Student: The target is a HIT domain-containing protein from Actinomycetes: MTGGECYACAREGEFERLPAYERIAADEHWRVVHAVDCALPGWLVLLPRRHLESMAELSDAEAASLGVWQVRLARALAVVTGCRKAYVAQFGEAEGFAHVHFHVVPRGEEWPVEWRGPRVFGLLGAGERAVPVERMEELAGRLAAVLGE

The starting nanobody is: EVQLLESGGGEVQPGGSLRLSCAASGFSLSDATSSWYRQAPGKQREWVSTIYLFGVTDYAESVKGRFTISRDNAKNTLYLQMSSLRAEDTAVYYCATRPLDSLFFPLVPGRSYWGQGTLVTVKP

Computed backbone of the complex, before any changes:
Amino acid sequence: MTGGECYACAREGEFERLPAYERIAADEHWRVVHAVDCALPGWLVLLPRRHLESMAELSDAEAASLGVWQVRLARALAVVTGCRKAYVAQFGEAEGFAHVHFHVVPRGEEWPVEWRGPRVFGLLGAGERAVPVERMEELAGRLAAVLGE
Amino acid sequence: EVQLLESGGGEVQPGGSLRLSCAASGFSLSDATSSWYRQAPGKQREWVSTIYLFGVTDYAESVKGRFTISRDNAKNTLYLQMSSLRAEDTAVYYCATRPLDSLFFPLVPGRSYWGQGTLVTVKP
Repeated sequence: MTGGECYACAREGEFERLPAYERIAADEHWRVVHAVDCALPGWLVLLPRRHLESMAELSDAEAASLGVWQVRLARALAVVTGCRKAYVAQFGEAEGFAHVHFHVVPRGEEWPVEWRGPRVFGLLGAGERAVPVERMEELAGRLAAVLGE
Repeated sequence: EVQLLESGGGEVQPGGSLRLSCAASGFSLSDATSSWYRQAPGKQREWVSTIYLFGVTDYAESVKGRFTISRDNAKNTLYLQMSSLRAEDTAVYYCATRPLDSLFFPLVPGRSYWGQGTLVTVKP
């Protein structure tokens, strides 16, 4: 898939104009975004800036920092949201949405057991229950400050 | 092609019950988040209830305890069981769905599909 047919790549091409929640953090290889259409504040997405449709296509340079990024995000989420755990998962099956991306999901201590584990993905597609833009912007600012330290 | 077809609307007395159905084709409801909305004449459309991918449900405060959302994956049909109906429940009821494929890519809002609606009238 070319960059012109990939939503993530199209947004990457507009990087300097992205809202704060779409560029919470970035380096030469990775970008951090707050999930949209999601009921859970602090649901982060870590994606390579280069278009890749499989983890096997990550370069060694990209792979070397992946685990560091995942831990940095989990720590930042612990500070900002108070979560005890963060889930990390990767899926990419939808046509046009195969750009590699990692979910980093804060798990609150008081969560009911029916929302734990893979059931957390039920919080996506939230519609009117989605975290509002102003709240995503607020969280983005707090996360960016923590990640910049 | 994704299609949603509501049925089960009609006239009912206050305190009565109705069961709305939404038959889905072109995708599996087990692979989607599905909702009911309603719109009364001259009012904004309002959210009623949602059933999420793994069966978790949620309800608007105005219907909590009176309405139950469910789905039958074998029949690929979404339901809304309505009881203790009141005049203010009179509306066109719509089902809406967001298929899973777009849900695992939360960099964009999920794509929504809508039915044509079914009218529920609760008599004064």

Tutor: Every structure and binding outcome here is predicted from a modelled interface, not measured.

Student: Numbering each chain sequentially, the first trial is Pro106Ile in the binder's CDR3. Gain, loss, or wash?

Tutor: A predicted loss. Pro106 nestles against the target's Ala35, Val45, His103 and Leu124, and shares a backbone hydrogen bond with its Val36. The mutant cannot be placed reliably, perhaps because the proline ring shapes the loop for that fit.

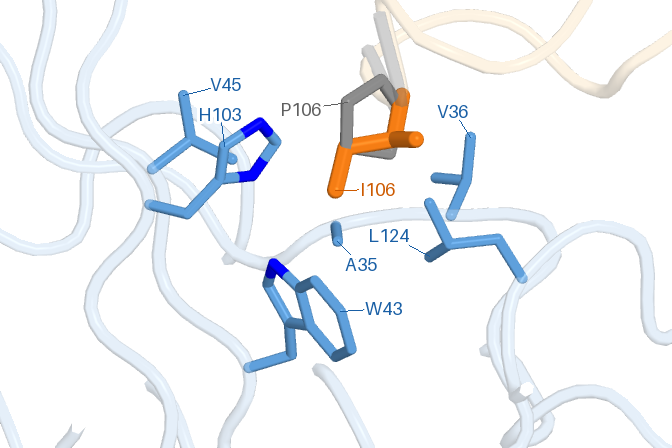
Pro106Ile, with the old side chain gray, the new one orange, and target residues including Ala35, Val36 and Val45 blue. Only one of the repeated predictions is pictured each time, with dashes for its possible hydrogen bonds; some don't hold up in repeat predictions, and the text doesn't count them.

Student: Is binding preserved with Phe105Leu, next door?

Tutor: No, predicted binding is reduced. Phe105 lies against the target's Phe97 and His101, and the leucine variant has no dependable pose. Those rings may prefer an aromatic partner to a smaller aliphatic one.

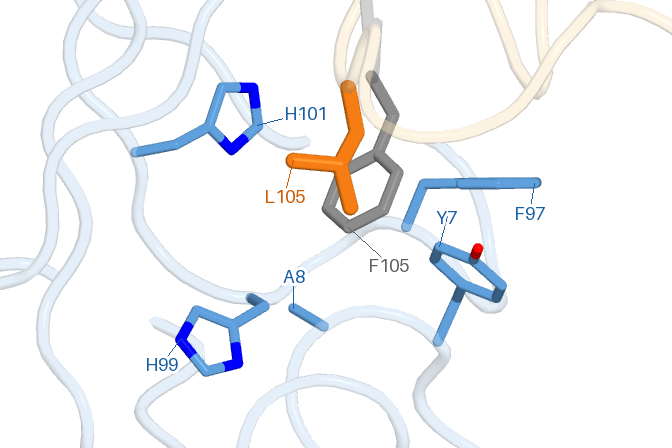
Phe105Leu beside target Phe97, His99 and His101.

Student: Do Val56Ala in CDR2 and Leu107Gly in CDR3 strengthen or weaken the complex?

Tutor: They weaken it greatly in the prediction, leaving its arrangement uncertain. Val56 touches target Trp115, while Leu107 meets target Tyr7, Val33 and Val45. Both mutations remove hydrophobic surface, and glycine may also loosen the loop, but this trial cannot divide the blame.

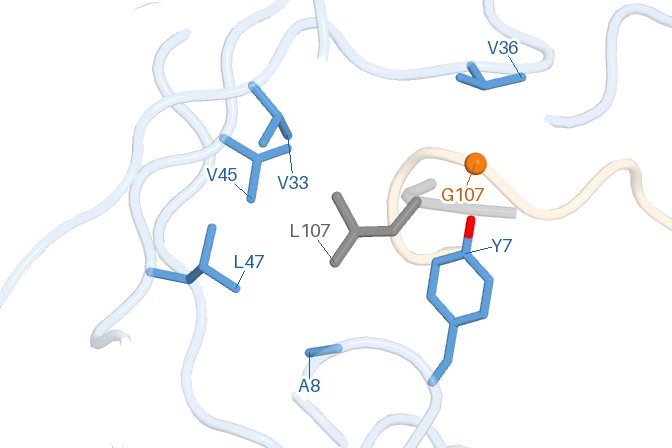
Leu107Gly beside target Tyr7, Val33 and Val45.

Student: Would Leu107Ile count as affinity-maturing?

Tutor: No, predicted affinity stays flat. Isoleucine keeps target Val33 and Val45 and trades Tyr7 for Ala8. Packing grows elsewhere, but binder Gly110 loses its backbone hydrogen bond to target Asp37. A similarly sized hydrophobe seems acceptable, though the starting design remains the parent.

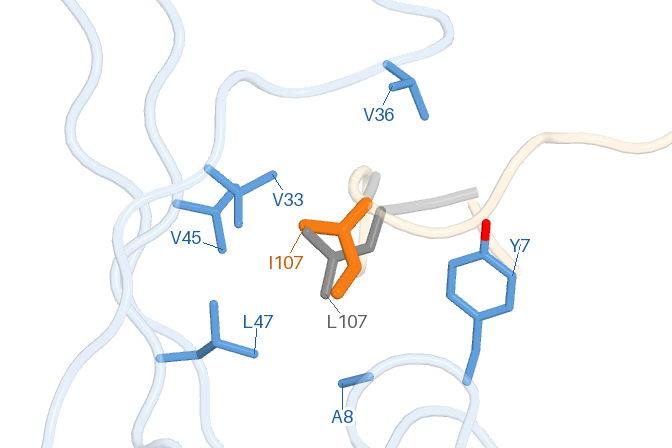
Leu107Ile with target Tyr7, Ala8, Val33 and Val45.

Student: A quick check on Val56Met: gain, loss, or wash?

Tutor: A predicted wash, so it is not kept. The longer side chain reaches target Glu114 as well as Trp115. Meanwhile, binder Pro106 and Val108 lose touch with target Val45 and Phe97, respectively, which may offset that.

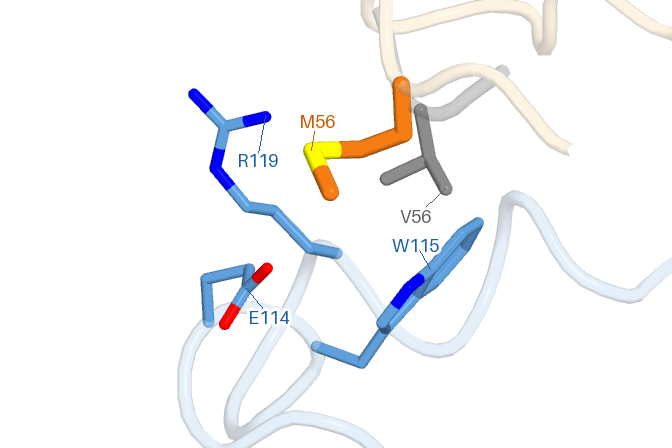
Val56Met near target Glu114 and Trp115.

Student: Is binding preserved with Thr33Tyr in CDR1 plus Phe105Gln?

Tutor: No, it is predicted to fall sharply, and no trustworthy pose emerges. Thr33 only grazes target Leu124 and Gly125, so tyrosine might crowd that edge. Glutamine puts a polar amide where a ring met target Phe97 and His101. Either mutation could contribute.

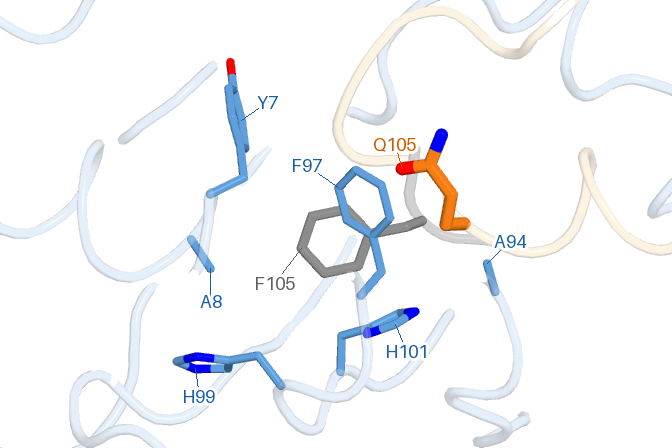
Phe105Gln among target Tyr7, Phe97 and His101.

Student: Do Arg98Lys and Pro109His, both in CDR3, strengthen or weaken the complex?

Tutor: Neither, as modelled, and the parent stays. Lysine retains the positive charge, the salt bridge to target Asp37 and the contact with Gly125. Histidine touches target Asp37, as proline does, and adds Val36 without evident benefit.

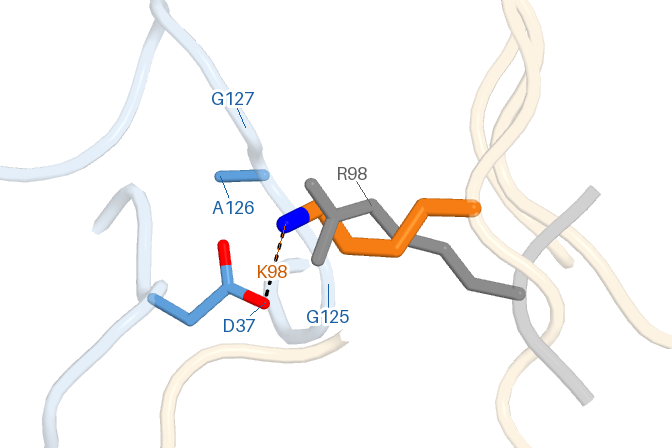
Arg98Lys near target Asp37 and Gly125.

Student: Would Thr33Gln mature affinity?

Tutor: No, computed affinity stays level, so threonine remains. Glutamine turns a glancing contact into a hydrogen bond with the backbone of target Gly125, while binder Val108 loses target Phe97. The new bond may only repay the cost of displacing water.

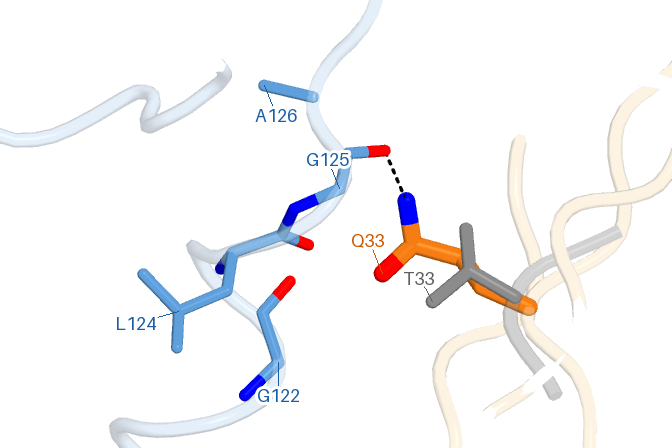
Thr33Gln near target Leu124 and Gly125.

Student: How about Tyr52Asn with Asp58Glu in CDR2: gain, loss, or wash?

Tutor: A predicted gain, and this becomes the parent. Asn52 gives up tyrosine's contact with target Trp115 but keeps Gly122, and Glu58 preserves the salt bridge to target Arg129. Binder Phe54 now reaches target Phe121 and Gly122. A smaller residue and a longer acid may let the loop settle differently, though neither earns the credit alone.

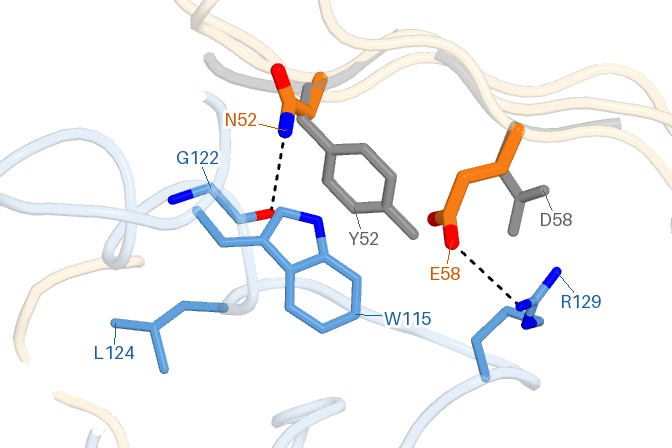
Tyr52Asn and Asp58Glu with target Trp115, Gly122 and Arg129.

Student: Does that parent's binding survive Ser102Trp and Leu107Tyr in CDR3?

Tutor: Not fully; predicted binding drops. Tryptophan touches target Phe97, as serine does. Tyrosine keeps leucine's partners and adds target Ala8 and Leu47. The contacts alone do not explain the loss, although crowding or a buried hydroxyl might.

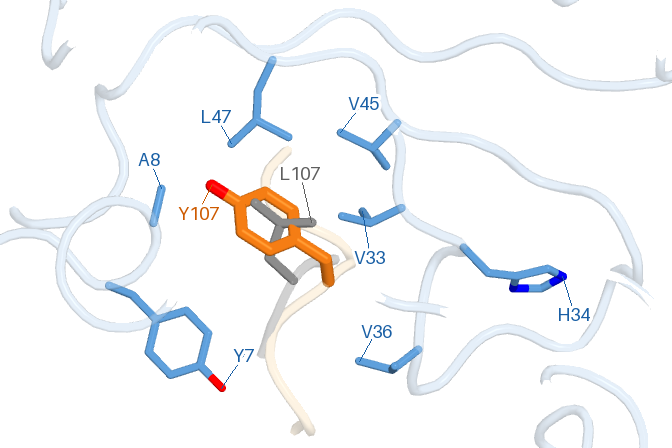
Leu107Tyr among target Tyr7, Ala8, Val33, Val45 and Leu47.

Student: Do Phe105Ser and Pro109Leu strengthen or weaken the complex?

Tutor: They weaken the modelled complex. In this parent, Phe105 contacts target Tyr7, Phe97, His99 and His101, of which serine keeps only Phe97. Position 109 shifts from target Val36 to Asp37. Lost aromatic packing would fit the other replacements of Phe105, though Pro109Leu may share the blame.

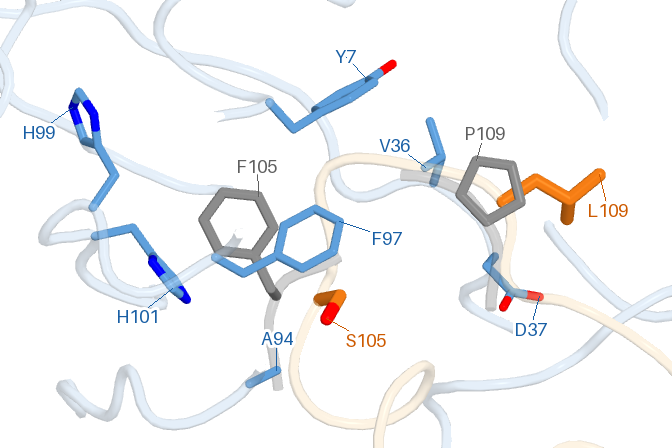
Phe105Ser and Pro109Leu with target Val36, Asp37, Phe97 and His101.

Student: Would Asn52Thr with Ser112Thr be affinity-maturing?

Tutor: No, expected affinity is about the same, and neither is kept. Thr52 holds target Gly122 and regains Trp115, while CDR3 position 112 makes no lasting contact either way. Elsewhere, binder Tyr37 and Phe105 lose target Glu128 and His99, respectively.

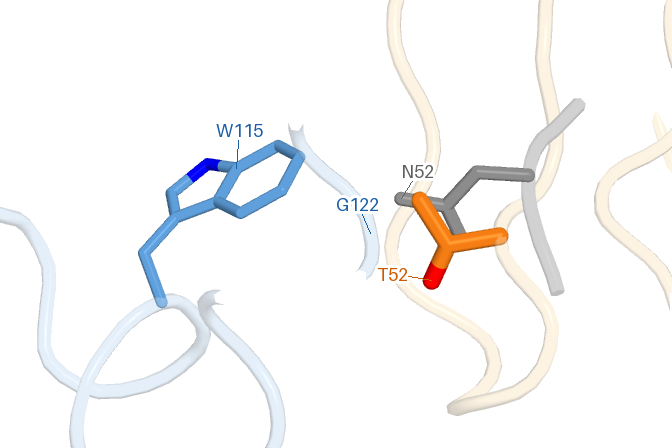
Asn52Thr beside target Trp115 and Gly122.

Student: And Val56Ala by itself: gain, loss, or wash?

Tutor: A computed wash, leaving the parent unchanged. Valine touches target Glu114 here, and alanine lets go at no apparent cost. That suggests Leu107Gly drove the earlier paired loss, although the parent differs.

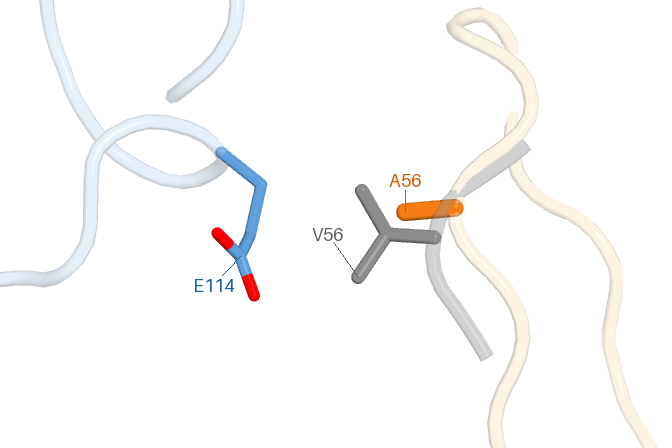
Val56Ala near target Glu114.

Student: Is binding preserved when Val56Ala comes with Asp101Pro in CDR3?

Tutor: Preserved and improved, by prediction, so both enter the parent. Asp101 only brushes target Ala94 and Phe97, whereas proline rests against Phe97. Ala56 retains target Glu114 this time. Binder Leu100 and Phe104 gain contacts, while Arg98 and Phe105 shed some. Since Val56Ala alone is neutral, the gain points to proline or the pairing; a rigid, uncharged ring plausibly suits that aromatic neighbour.

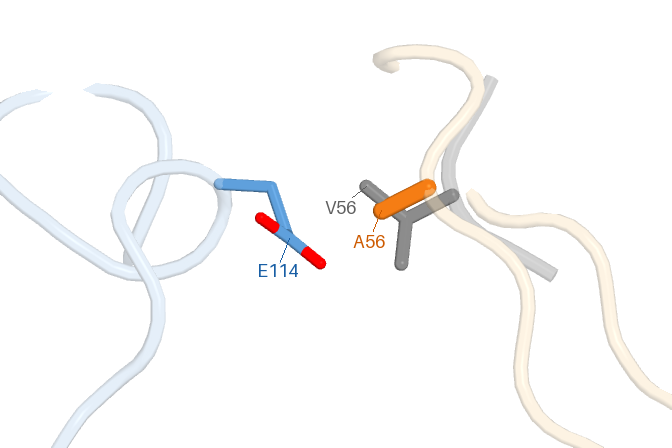
Val56Ala with target Glu114.

Student: Do Ser102Asp and Leu103Pro in CDR3 strengthen or weaken the complex?

Tutor: Neither, in the prediction, so they are dropped. Aspartate keeps target Phe97 and adds hydrogen bonds to the backbone of Glu93 and Ala94. Position 103 skims target Phe121 and Leu124 either way. Stripping water from the new charge may cancel the benefit of those bonds.

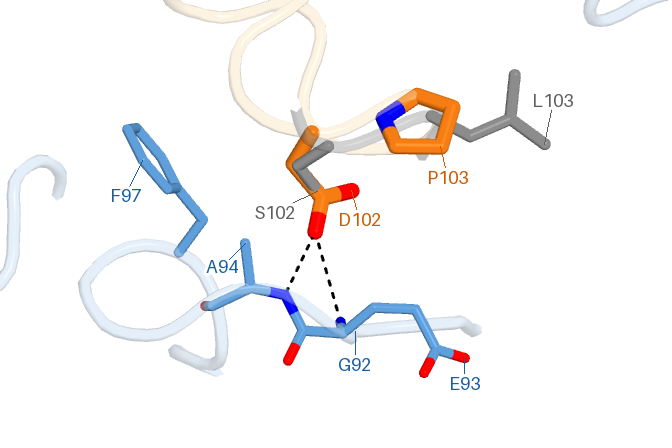
Ser102Asp and Leu103Pro with target Glu93, Ala94 and Phe97.

Student: Would Pro99Val in CDR3 be considered affinity-maturing?

Tutor: Yes, predicted affinity rises greatly, and the mutation is kept. Neither residue has a steady hold on the target, so the effect appears indirect. Binder Arg98 regains target Gly125, binder Pro109 meets target Asp37, and binder Leu107 gains a backbone hydrogen bond to target Tyr7. Releasing proline's backbone constraint may help the loop seat itself.

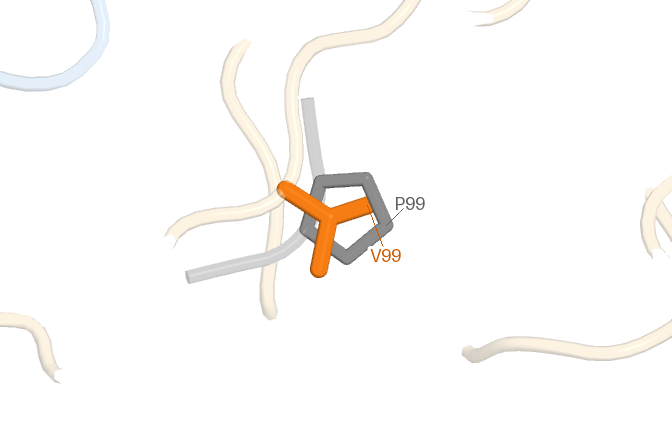
Pro99Val, with no target residue near enough to draw.

Student: Which design is best overall?

Tutor: The one carrying Tyr52Asn, Val56Ala, Asp58Glu, Pro99Val and Asp101Pro, predicted to bind far better than the start: EVQLLESGGGEVQPGGSLRLSCAASGFSLSDATSSWYRQAPGKQREWVSTINLFGATEYAESVKGRFTISRDNAKNTLYLQMSSLRAEDTAVYYCATRVLPSLFFPLVPGRSYWGQGTLVTVKP

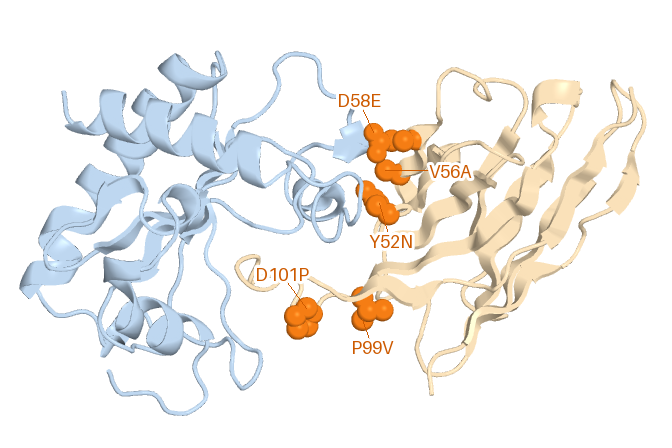
The final complex, with the target pale blue, the binder pale orange and the side chains that differ from the start as orange spheres.

Student: So what does this target want from a binder?

Tutor: The predictions favor a hydrophobic CDR3 secured by backbone hydrogen bonds. That means an aromatic ring at 105 against target Phe97 and His101, proline at 106, and leucine or isoleucine at 107 against target Val33 and Val45. Binder Phe104 also lies against target Phe91 and Phe121, though no trial varies it.

Around that core, the models retain a positive residue at 98 for target Asp37 and an acid at 58 for target Arg129. They favor binder Asn52 paired with Glu58, valine at 99, and Pro101 alongside Ala56, although position 56 itself is tolerant.

They argue against replacing Pro106 or shrinking Phe105 and, less certainly because the mutations come in pairs, against glycine or tyrosine at 107. Extra contacts alone do not ensure better predicted binding, and a residue with no steady contact can matter greatly, probably through loop shape.